# Reading an antibody interface on a HicA family toxin

An arginine in a loop of the target, a type II toxin-antitoxin system HicA family toxin from Methanococcus maripaludis, meets an aspartate, a tyrosine and a glutamine of the starting antibody Fv. Elsewhere, the site offers aromatic side chains on strands and a charged helical surface. All structures and binding effects described here are computed, not measured.

Target sequence: MGNSYKIRKVKSSMKKKGFEEENGGNHLKYYFQDENGNRTSVFTVMSHSWLELKDPYISKISKELNFDDKNQFEKYIECTFSKIDYINVLKKKGILTKE

Starting Fv: VH: EVQLQQSGAELVKPGASVKLSCTASGFTLRDYDMHWVKQRPEQGLEWIGRIYAKQGSIKYDPKFQGKATITADTSSNTAYLQLSSLTSEDTAVYYCARDMTLDYWGQGTTLTVSS VL: DIVLTQSQKFMSTSVGDRVSVTCKASQNIIFKLAWYQQKPGQSPKALIYSADDRESGVPDRFTGSGSGTDFTLTISNVQSEDLAEYFCQQYNSLPLTFGGGTKLEIK

Backbone model:
Amino acid sequence: MGNSYKIRKVKSSMKKKGFEEENGGNHLKYYFQDENGNRTSVFTVMSHSWLELKDPYISKISKELNFDDKNQFEKYIECTFSKIDYINVLKKKGILTKE
Amino acid sequence: EVQLQQSGAELVKPGASVKLSCTASGFTLRDYDMHWVKQRPEQGLEWIGRIYAKQGSIKYDPKFQGKATITADTSSNTAYLQLSSLTSEDTAVYYCARDMTLDYWGQGTTLTVSS
Amino acid sequence: DIVLTQSQKFMSTSVGDRVSVTCKASQNIIFKLAWYQQKPGQSPKALIYSADDRESGVPDRFTGSGSGTDFTLTISNVQSEDLAEYFCQQYNSLPLTFGGGTKLEIK
């Protein structure tokens, strides 16, 4: 059976690990802040109306945030993949500068 | 209600400078990326740059480096686009828009550069 | 820079028809594509974000699809008020770039 997460847990985990929430009316944007606290162009969008996050949206969001696969994003939600691990993925992919 | 109100049409001579404004209502401009976009009939839509005033972050398309200066005044909830050394190539409609998805657009400002 | 190509500059259709506007990206942009409608004499209006998510207030007849490099905006049950130019835009990376536009004419 595929995983399902309470949307409040997903939002909380993302904020703890470097995302800042931005209210866009009926949807929310989550922008990743780099190790200097600066907003990056890495973001995703979530609906205000969602109660749970499950596929296909887990897969869509993991791709939008440049994770290697959805399991890596799920580990990020579950706090077994750190902000530092995520920054390294973004640097390896050339999305953040290695400096 | 989210709204972006832009300054009125401009008729200017080559070589001059102009400063266009975009005033936000219904949201705090400081907290959002604010973008400027140029539109010409044959060249379509061209991104000029954006400001994220909360962090003082400004980015430009290289084509507009030295041509455009983007600023913001958070106390008046207003973003600005200054264009320098105007030529006929700068004749266009200029839009401001909010966020990376450009979810709200101003009404546009027509700039005409004519000798 | 990521180039977006809308291969059809003009399309003609009739009220009640179904039409599809295409957008090709020069590289993988995943789902980071938006669609805009610009009616004559007006500013652009946001229709779709994240390739297939409708903006608030956009009629259900507007549907986005695709991922990676190939994207489509489908307008079903076309109405006379859908006379407009339609643009795609990518936000995968800066600079933001736009498709060349597709003008939809209603017979």

Numbering runs sequentially along each chain. Each variant is built on the best design so far and compared with it.

## Heavy-chain Y52S and light-chain S50L

Heavy-chain Y52 lies against that arginine, target R39, and hydrogen-bonds to it. Light-chain S50 bonds to target E64 and, through its backbone, to K60.

The variant ranks far worse and is dropped. Its binding geometry is too uncertain to read contacts from. Serine lacks tyrosine's reach and leucine lacks serine's hydroxyl, so either substitution could be responsible.

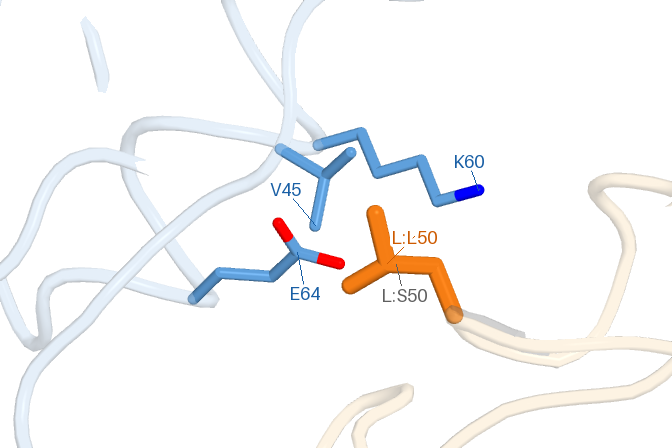
Light-chain S50L is laid onto the earlier design's pose near target V45, K60 and E64, with the old side chain gray, the new one orange and target residues blue. Each close-up shows one of several predicted models, with close polar atoms joined by dashes; the text goes by what most predictions agree on, which may be fewer bonds.

## Heavy-chain D103E and light-chain Y91H

Heavy-chain D103 forms a salt bridge with target K29, and light-chain Y91 rests against target F43.

The pair brings a predicted gain, and both substitutions are carried forward. E103 keeps the bridge and H91 keeps the ring contact. Light-chain S56 gains a hydrogen bond to target N26, while heavy-chain T101 loses touch with K29. The longer acid may reach the lysine more comfortably, but neither substitution is tested alone.

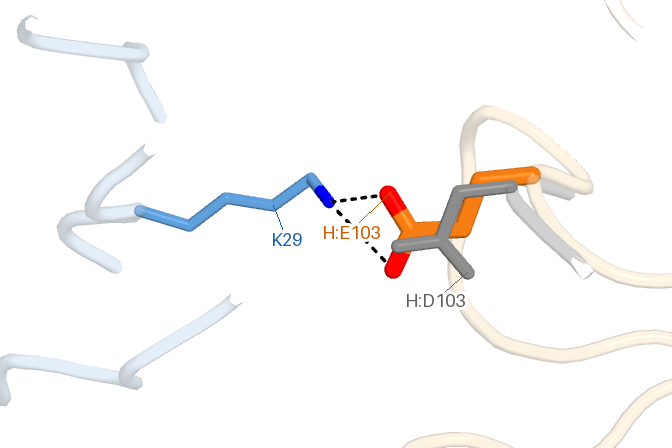
Heavy-chain D103E is shown with target K29.

## Heavy-chain M100I and light-chain N92Y

Heavy-chain M100, in CDR-H3, leans on target F43. Light-chain N92 only grazes target S41.

This variant comes out behind in the prediction. I100 touches both Y31 and F43 of the target, and Y92 stays marginal. Light-chain I30 loses target K63, and light-chain K32 loses its bond to the target's E64 backbone. A branched side chain or an added ring may shift the fit at CDR-L1's expense.

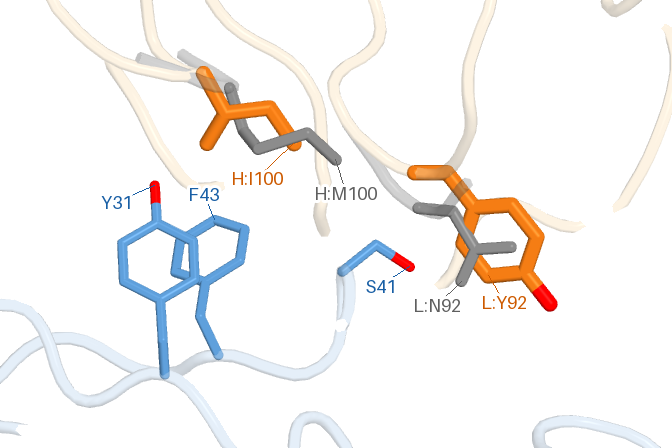
Heavy-chain M100I and light-chain N92Y are shown with target Y31, S41 and F43.

## Heavy-chain Y52F and D99L

Heavy-chain Y52 contacts and bonds to target R39. Heavy-chain D99, though near the like-charged target E22, forms a salt bridge with K29 and a hydrogen bond with Y31.

The predicted loss is large, and the complex cannot be modelled reliably. Both substitutions remove polar groups that have partners on the target, which probably outweighs any relief of repulsion from E22.

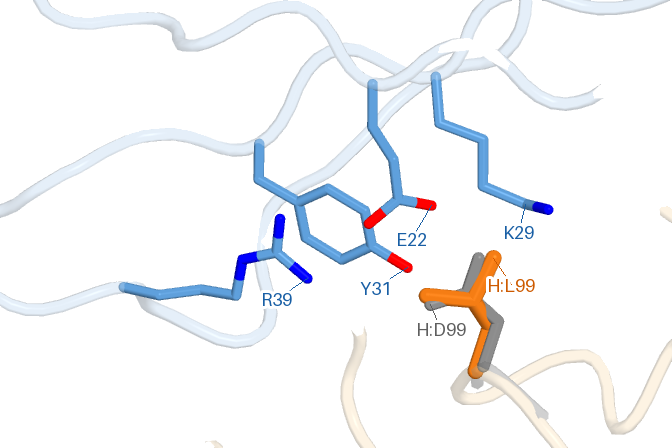
Heavy-chain D99L is laid onto the earlier design's pose beside target E22, K29, Y31 and R39.

## Heavy-chain T101S and light-chain Y49A

Heavy-chain T101 touches target F43. Light-chain Y49, a framework residue, covers target H27 and V45 and hydrogen-bonds to the histidine.

The combination ranks worse. S101 trades F43 for a hydrogen bond to target K29, and A49 makes no lasting contact. Both substitutions remove nonpolar surface, and this variant cannot separate their effects.

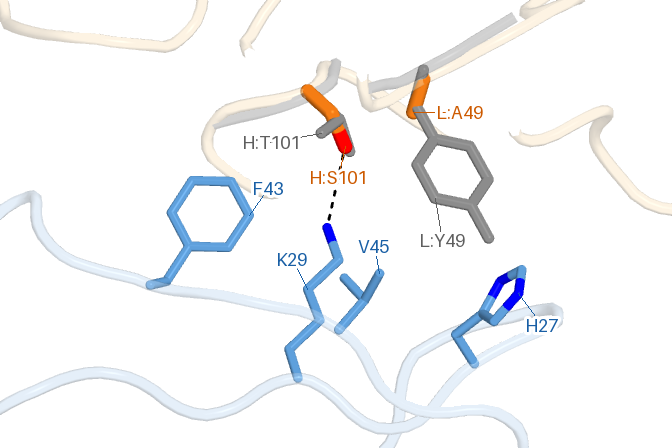
Light-chain Y49A and heavy-chain T101S appear with target H27, K29, F43 and V45.

## Heavy-chain D31N and light-chain Y49V

Heavy-chain D31 skims target E22 and R39, while light-chain Y49 again starts against target H27 and V45.

The substitutions are predicted to be tolerated, but offer no gain and are not kept. N31 remains peripheral, and V49 has no stable partner on the target. The tyrosine therefore seems less important than its contacts suggest, which casts suspicion on T101S in the previous variant.

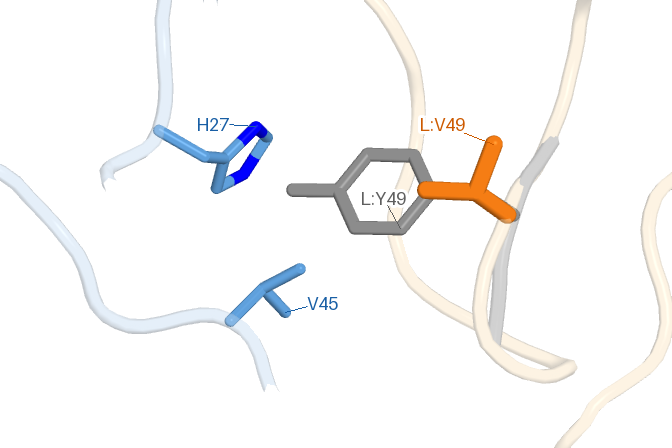
Light-chain Y49V is shown with target H27 and V45.

## Heavy-chain Y32I and D33Y

In CDR-H1, heavy-chain Y32 lies against target E22 and bonds to the N23 backbone. Heavy-chain D33 forms a salt bridge with target R39.

The result is a predicted loss. I32 retains only E22, while Y33 settles against target Y31 and R39. Heavy-chain Q55 loses its bond to target Q33. New contacts from CDR-H3 apparently do not make up for the missing polar interactions.

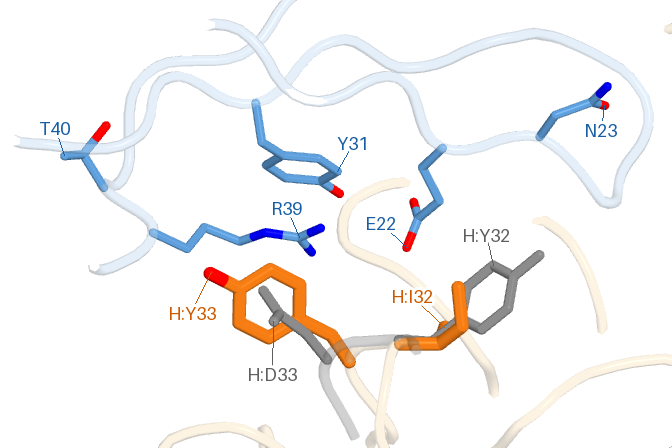
Heavy-chain D33Y and Y32I are shown with target E22, N23, Y31, R39 and T40.

## Heavy-chain T101S and light-chain E55D

Heavy-chain T101 sits against target F43, and light-chain E55 is at the fringe of target H27.

The variant falls behind in the prediction. D55 stays at the fringe, and S101 again exchanges F43 for a bond to target K29. Both variants carrying T101S rank worse, suggesting that threonine's methyl group is useful beside the aromatic ring, although the substitution is never isolated.

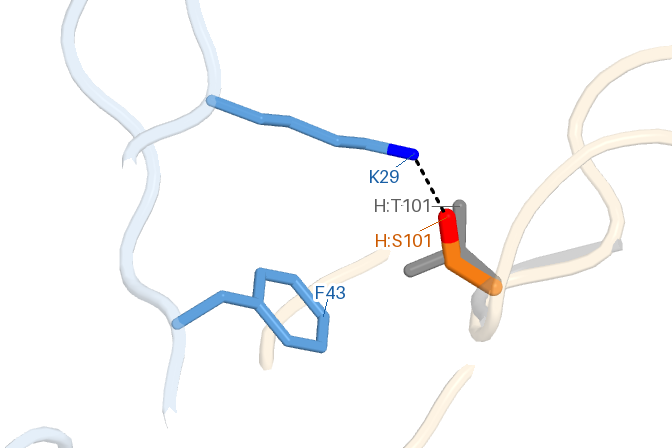
Heavy-chain T101S appears with target K29 and F43.

## Light-chain F31D and D53E

Both positions face the target's helical surface. Light-chain F31 lies along target K60 and K63, and light-chain D53 forms a salt bridge with K60.

The pair is predicted to be advantageous and joins the best design so far. D31 now bridges to K60, though it also touches the like-charged target E64. E53 gives up its bridge, lying against K60 and Y57 and hydrogen-bonding to the tyrosine. The substitutions may cooperate, with one acid pairing with the lysine while the longer one reaches a new partner.

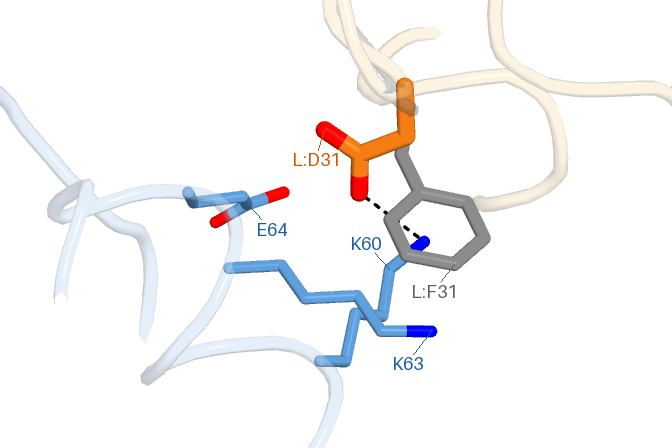
Light-chain F31D is shown with target K60, K63 and E64.

## Heavy-chain D33Y and light-chain E53D

Heavy-chain D33 pairs with target R39, and light-chain E53 contacts target Y57 and K60.

This variant ranks far worse. Y33 touches target Y31 and R39 and bonds to the T40 backbone, but the salt bridge is gone, and heavy-chain Q55 loses Q33 and its side-on contact with R39. D53 regains the K60 bridge and relinquishes Y57, while light-chain S50 loses its bond to target E64. Disturbing both regions at once may explain the size of the loss.

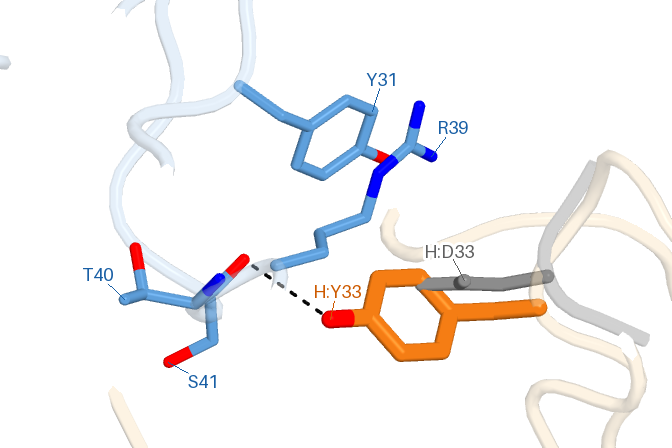
Heavy-chain D33Y is drawn with target Y31, R39, T40 and S41.

## Light-chain I30F and S56G

Light-chain I30 touches target K63, and light-chain S56 hydrogen-bonds to target N26.

Together the substitutions are predicted to be damaging. F30 meets target K93 and I95 instead, and G56 has no persistent contact. Light-chain D31 loses its K60 bridge, and heavy-chain M100 loses target F43. The larger ring may pull the interface out of register, though the missing serine hydroxyl could also contribute.

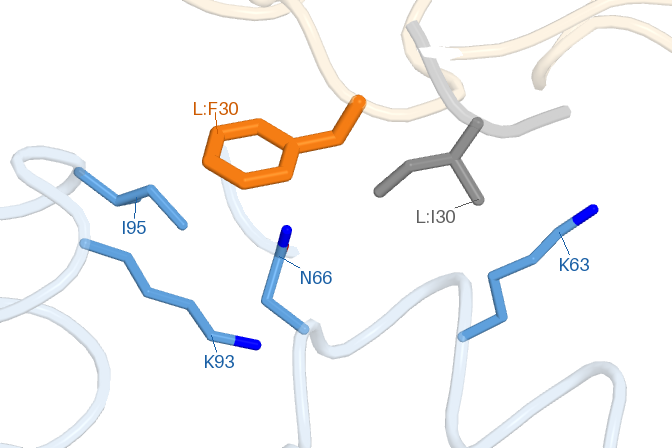
Light-chain I30F is shown with target K63, N66, K93 and I95.

## Heavy-chain Y32F

Heavy-chain Y32 rests on target E22 and bonds to the N23 backbone. The substitution removes only its hydroxyl.

The variant comes out ahead in the prediction and is carried forward. F32 lies along target E22, N23 and G24. Heavy-chain R98 and E103 gain hydrogen bonds to target N26, and light-chain E55 gains one to H27. Here the credit belongs to a single substitution. Without the hydroxyl, the ring may sit closer and let its neighbors engage the target's loop.

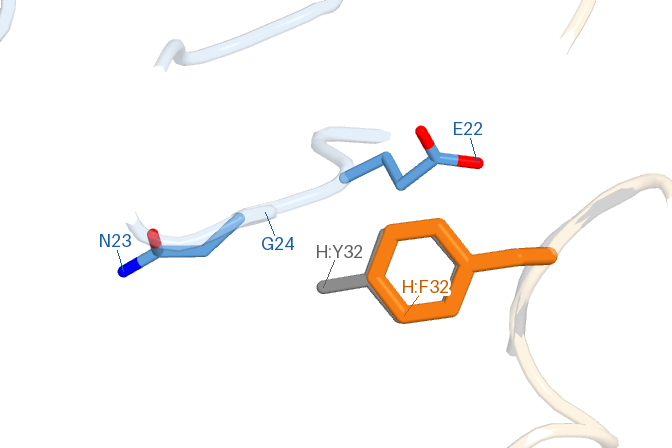
Heavy-chain Y32F appears with target E22, N23 and G24.

## Heavy-chain D99H and light-chain E53W

Heavy-chain D99 pairs with target K29 and bonds to Y31, while light-chain E53 meets target Y57 and K60.

A large predicted loss follows. H99 bonds to target E22 and Y31 and touches K29 and F43, and W53 spreads over target H27, W50, Y57 and K60. However, the D99 salt bridge disappears, as do the bonds from heavy-chain R98 and E103 to target N26. Broader contact seems a poor exchange for acids beside lysines.

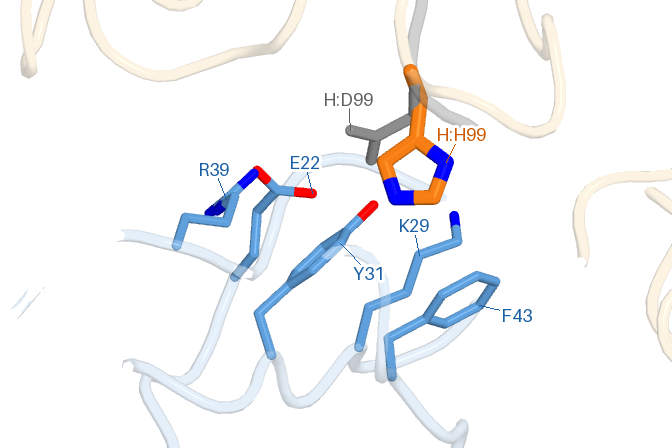
Heavy-chain D99H is shown with target E22, K29, Y31, R39 and F43.

## Heavy-chain D33Y and light-chain L94P

Heavy-chain D33 supplies the salt bridge to target R39, whereas light-chain L94 merely brushes target S41.

The prediction puts this variant far behind. Y33 again meets target Y31, R39 and the T40 backbone, and P94 makes no dependable contact. Proline may distort its loop, but every D33Y variant ranks worse and loses both the R39 bridge and the bond from heavy-chain Q55 to target Q33. That pattern points to a need for the small acid.

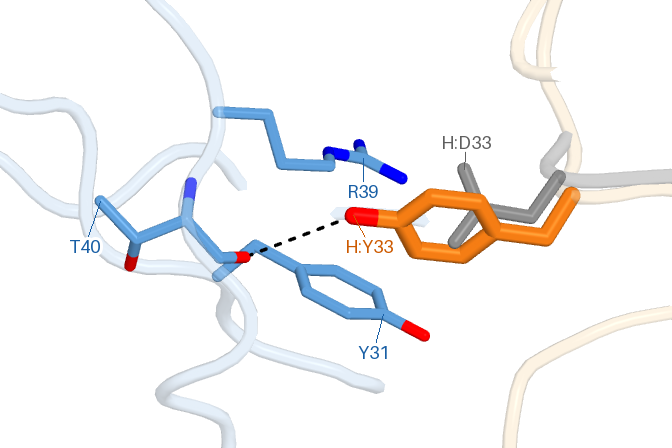
Heavy-chain D33Y is shown beside target Y31, R39 and T40.

## Heavy-chain Q55Y

Heavy-chain Q55, in CDR-H2, bonds to target Q33 and the backbones of G37 and R39, and nestles against N38 and R39.

On its own, the substitution is predicted to be severely damaging. Y55 leaves that loop for target E20, and the heavy-chain bonds to target N26 also vanish. Glutamine's slim amide can donate and accept hydrogen bonds in an arrangement that tyrosine probably cannot reproduce.

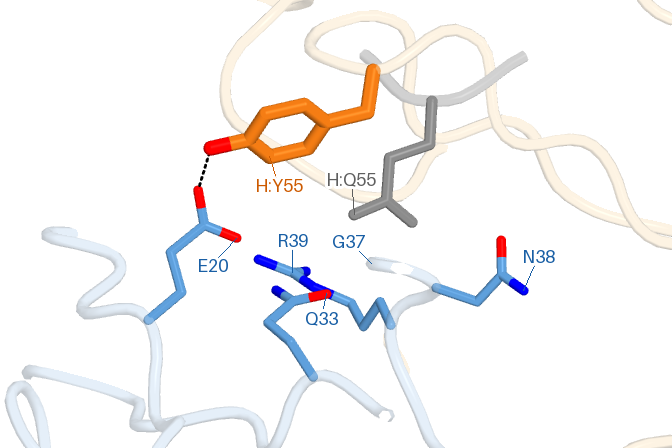
Heavy-chain Q55Y appears with target E20, Q33, G37, N38 and R39.

## Heavy-chain D31E and Y104K

Heavy-chain D31 lies at the margin of target E22 and R39, and heavy-chain Y104 touches target N26.

The variant ranks about the same and is not adopted. E31 stays marginal, and K104 finds no regular partner. Heavy-chain R98 and E103 also lose their bonds to N26, so those bonds may not be what makes Y32F advantageous.

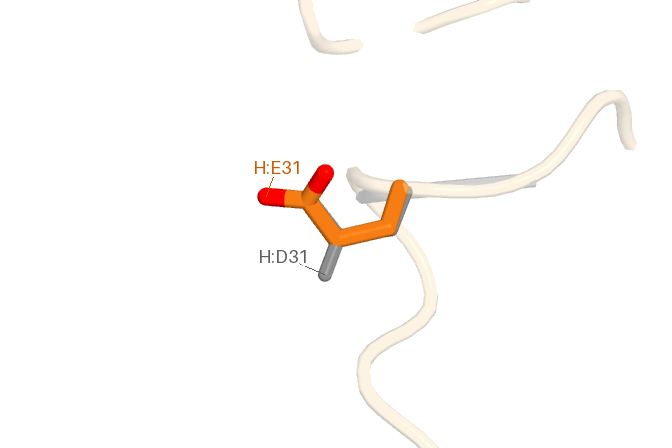
Heavy-chain D31E is shown with no target residue close enough to draw.

## What this target wants from a binder

The best design overall combines heavy-chain Y32F/D103E with light-chain F31D/D53E/Y91H. It ranks far better than the start, and its interface is predicted with confidence.

Final Fv: VH: EVQLQQSGAELVKPGASVKLSCTASGFTLRDFDMHWVKQRPEQGLEWIGRIYAKQGSIKYDPKFQGKATITADTSSNTAYLQLSSLTSEDTAVYYCARDMTLEYWGQGTTLTVSS VL: DIVLTQSQKFMSTSVGDRVSVTCKASQNIIDKLAWYQQKPGQSPKALIYSADERESGVPDRFTGSGSGTDFTLTISNVQSEDLAEYFCQQHNSLPLTFGGGTKLEIK

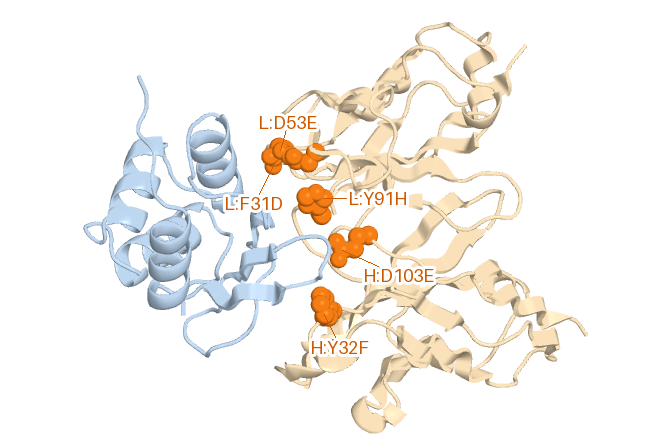
The whole final complex is shown with the target pale blue, the binder pale orange and side chains that differ from the start as orange spheres.

The predictions favor acids opposite the target's basic residues: heavy-chain D33 for R39, heavy-chain D99 and E103 for K29, and light-chain D31 and D52 for K60, with light-chain E53 reaching Y57. They favor glutamine at heavy-chain 55 for the loop around target R39, and phenylalanine at heavy-chain 32 along target E22 to G24. These last two preferences rest on single substitutions, while the rest are inferred from paired changes or retained contacts.

The preferred design also keeps heavy-chain Y52 against target R39, light-chain S50 bonded to target E64, and heavy-chain M100 and T101 with light-chain H91 around target F43. Heavy-chain 31 and 104 and light-chain 49 appear more permissive. The predictions argue against putting bulky rings in place of well-paired acids or amides, even when the ring touches more of the target.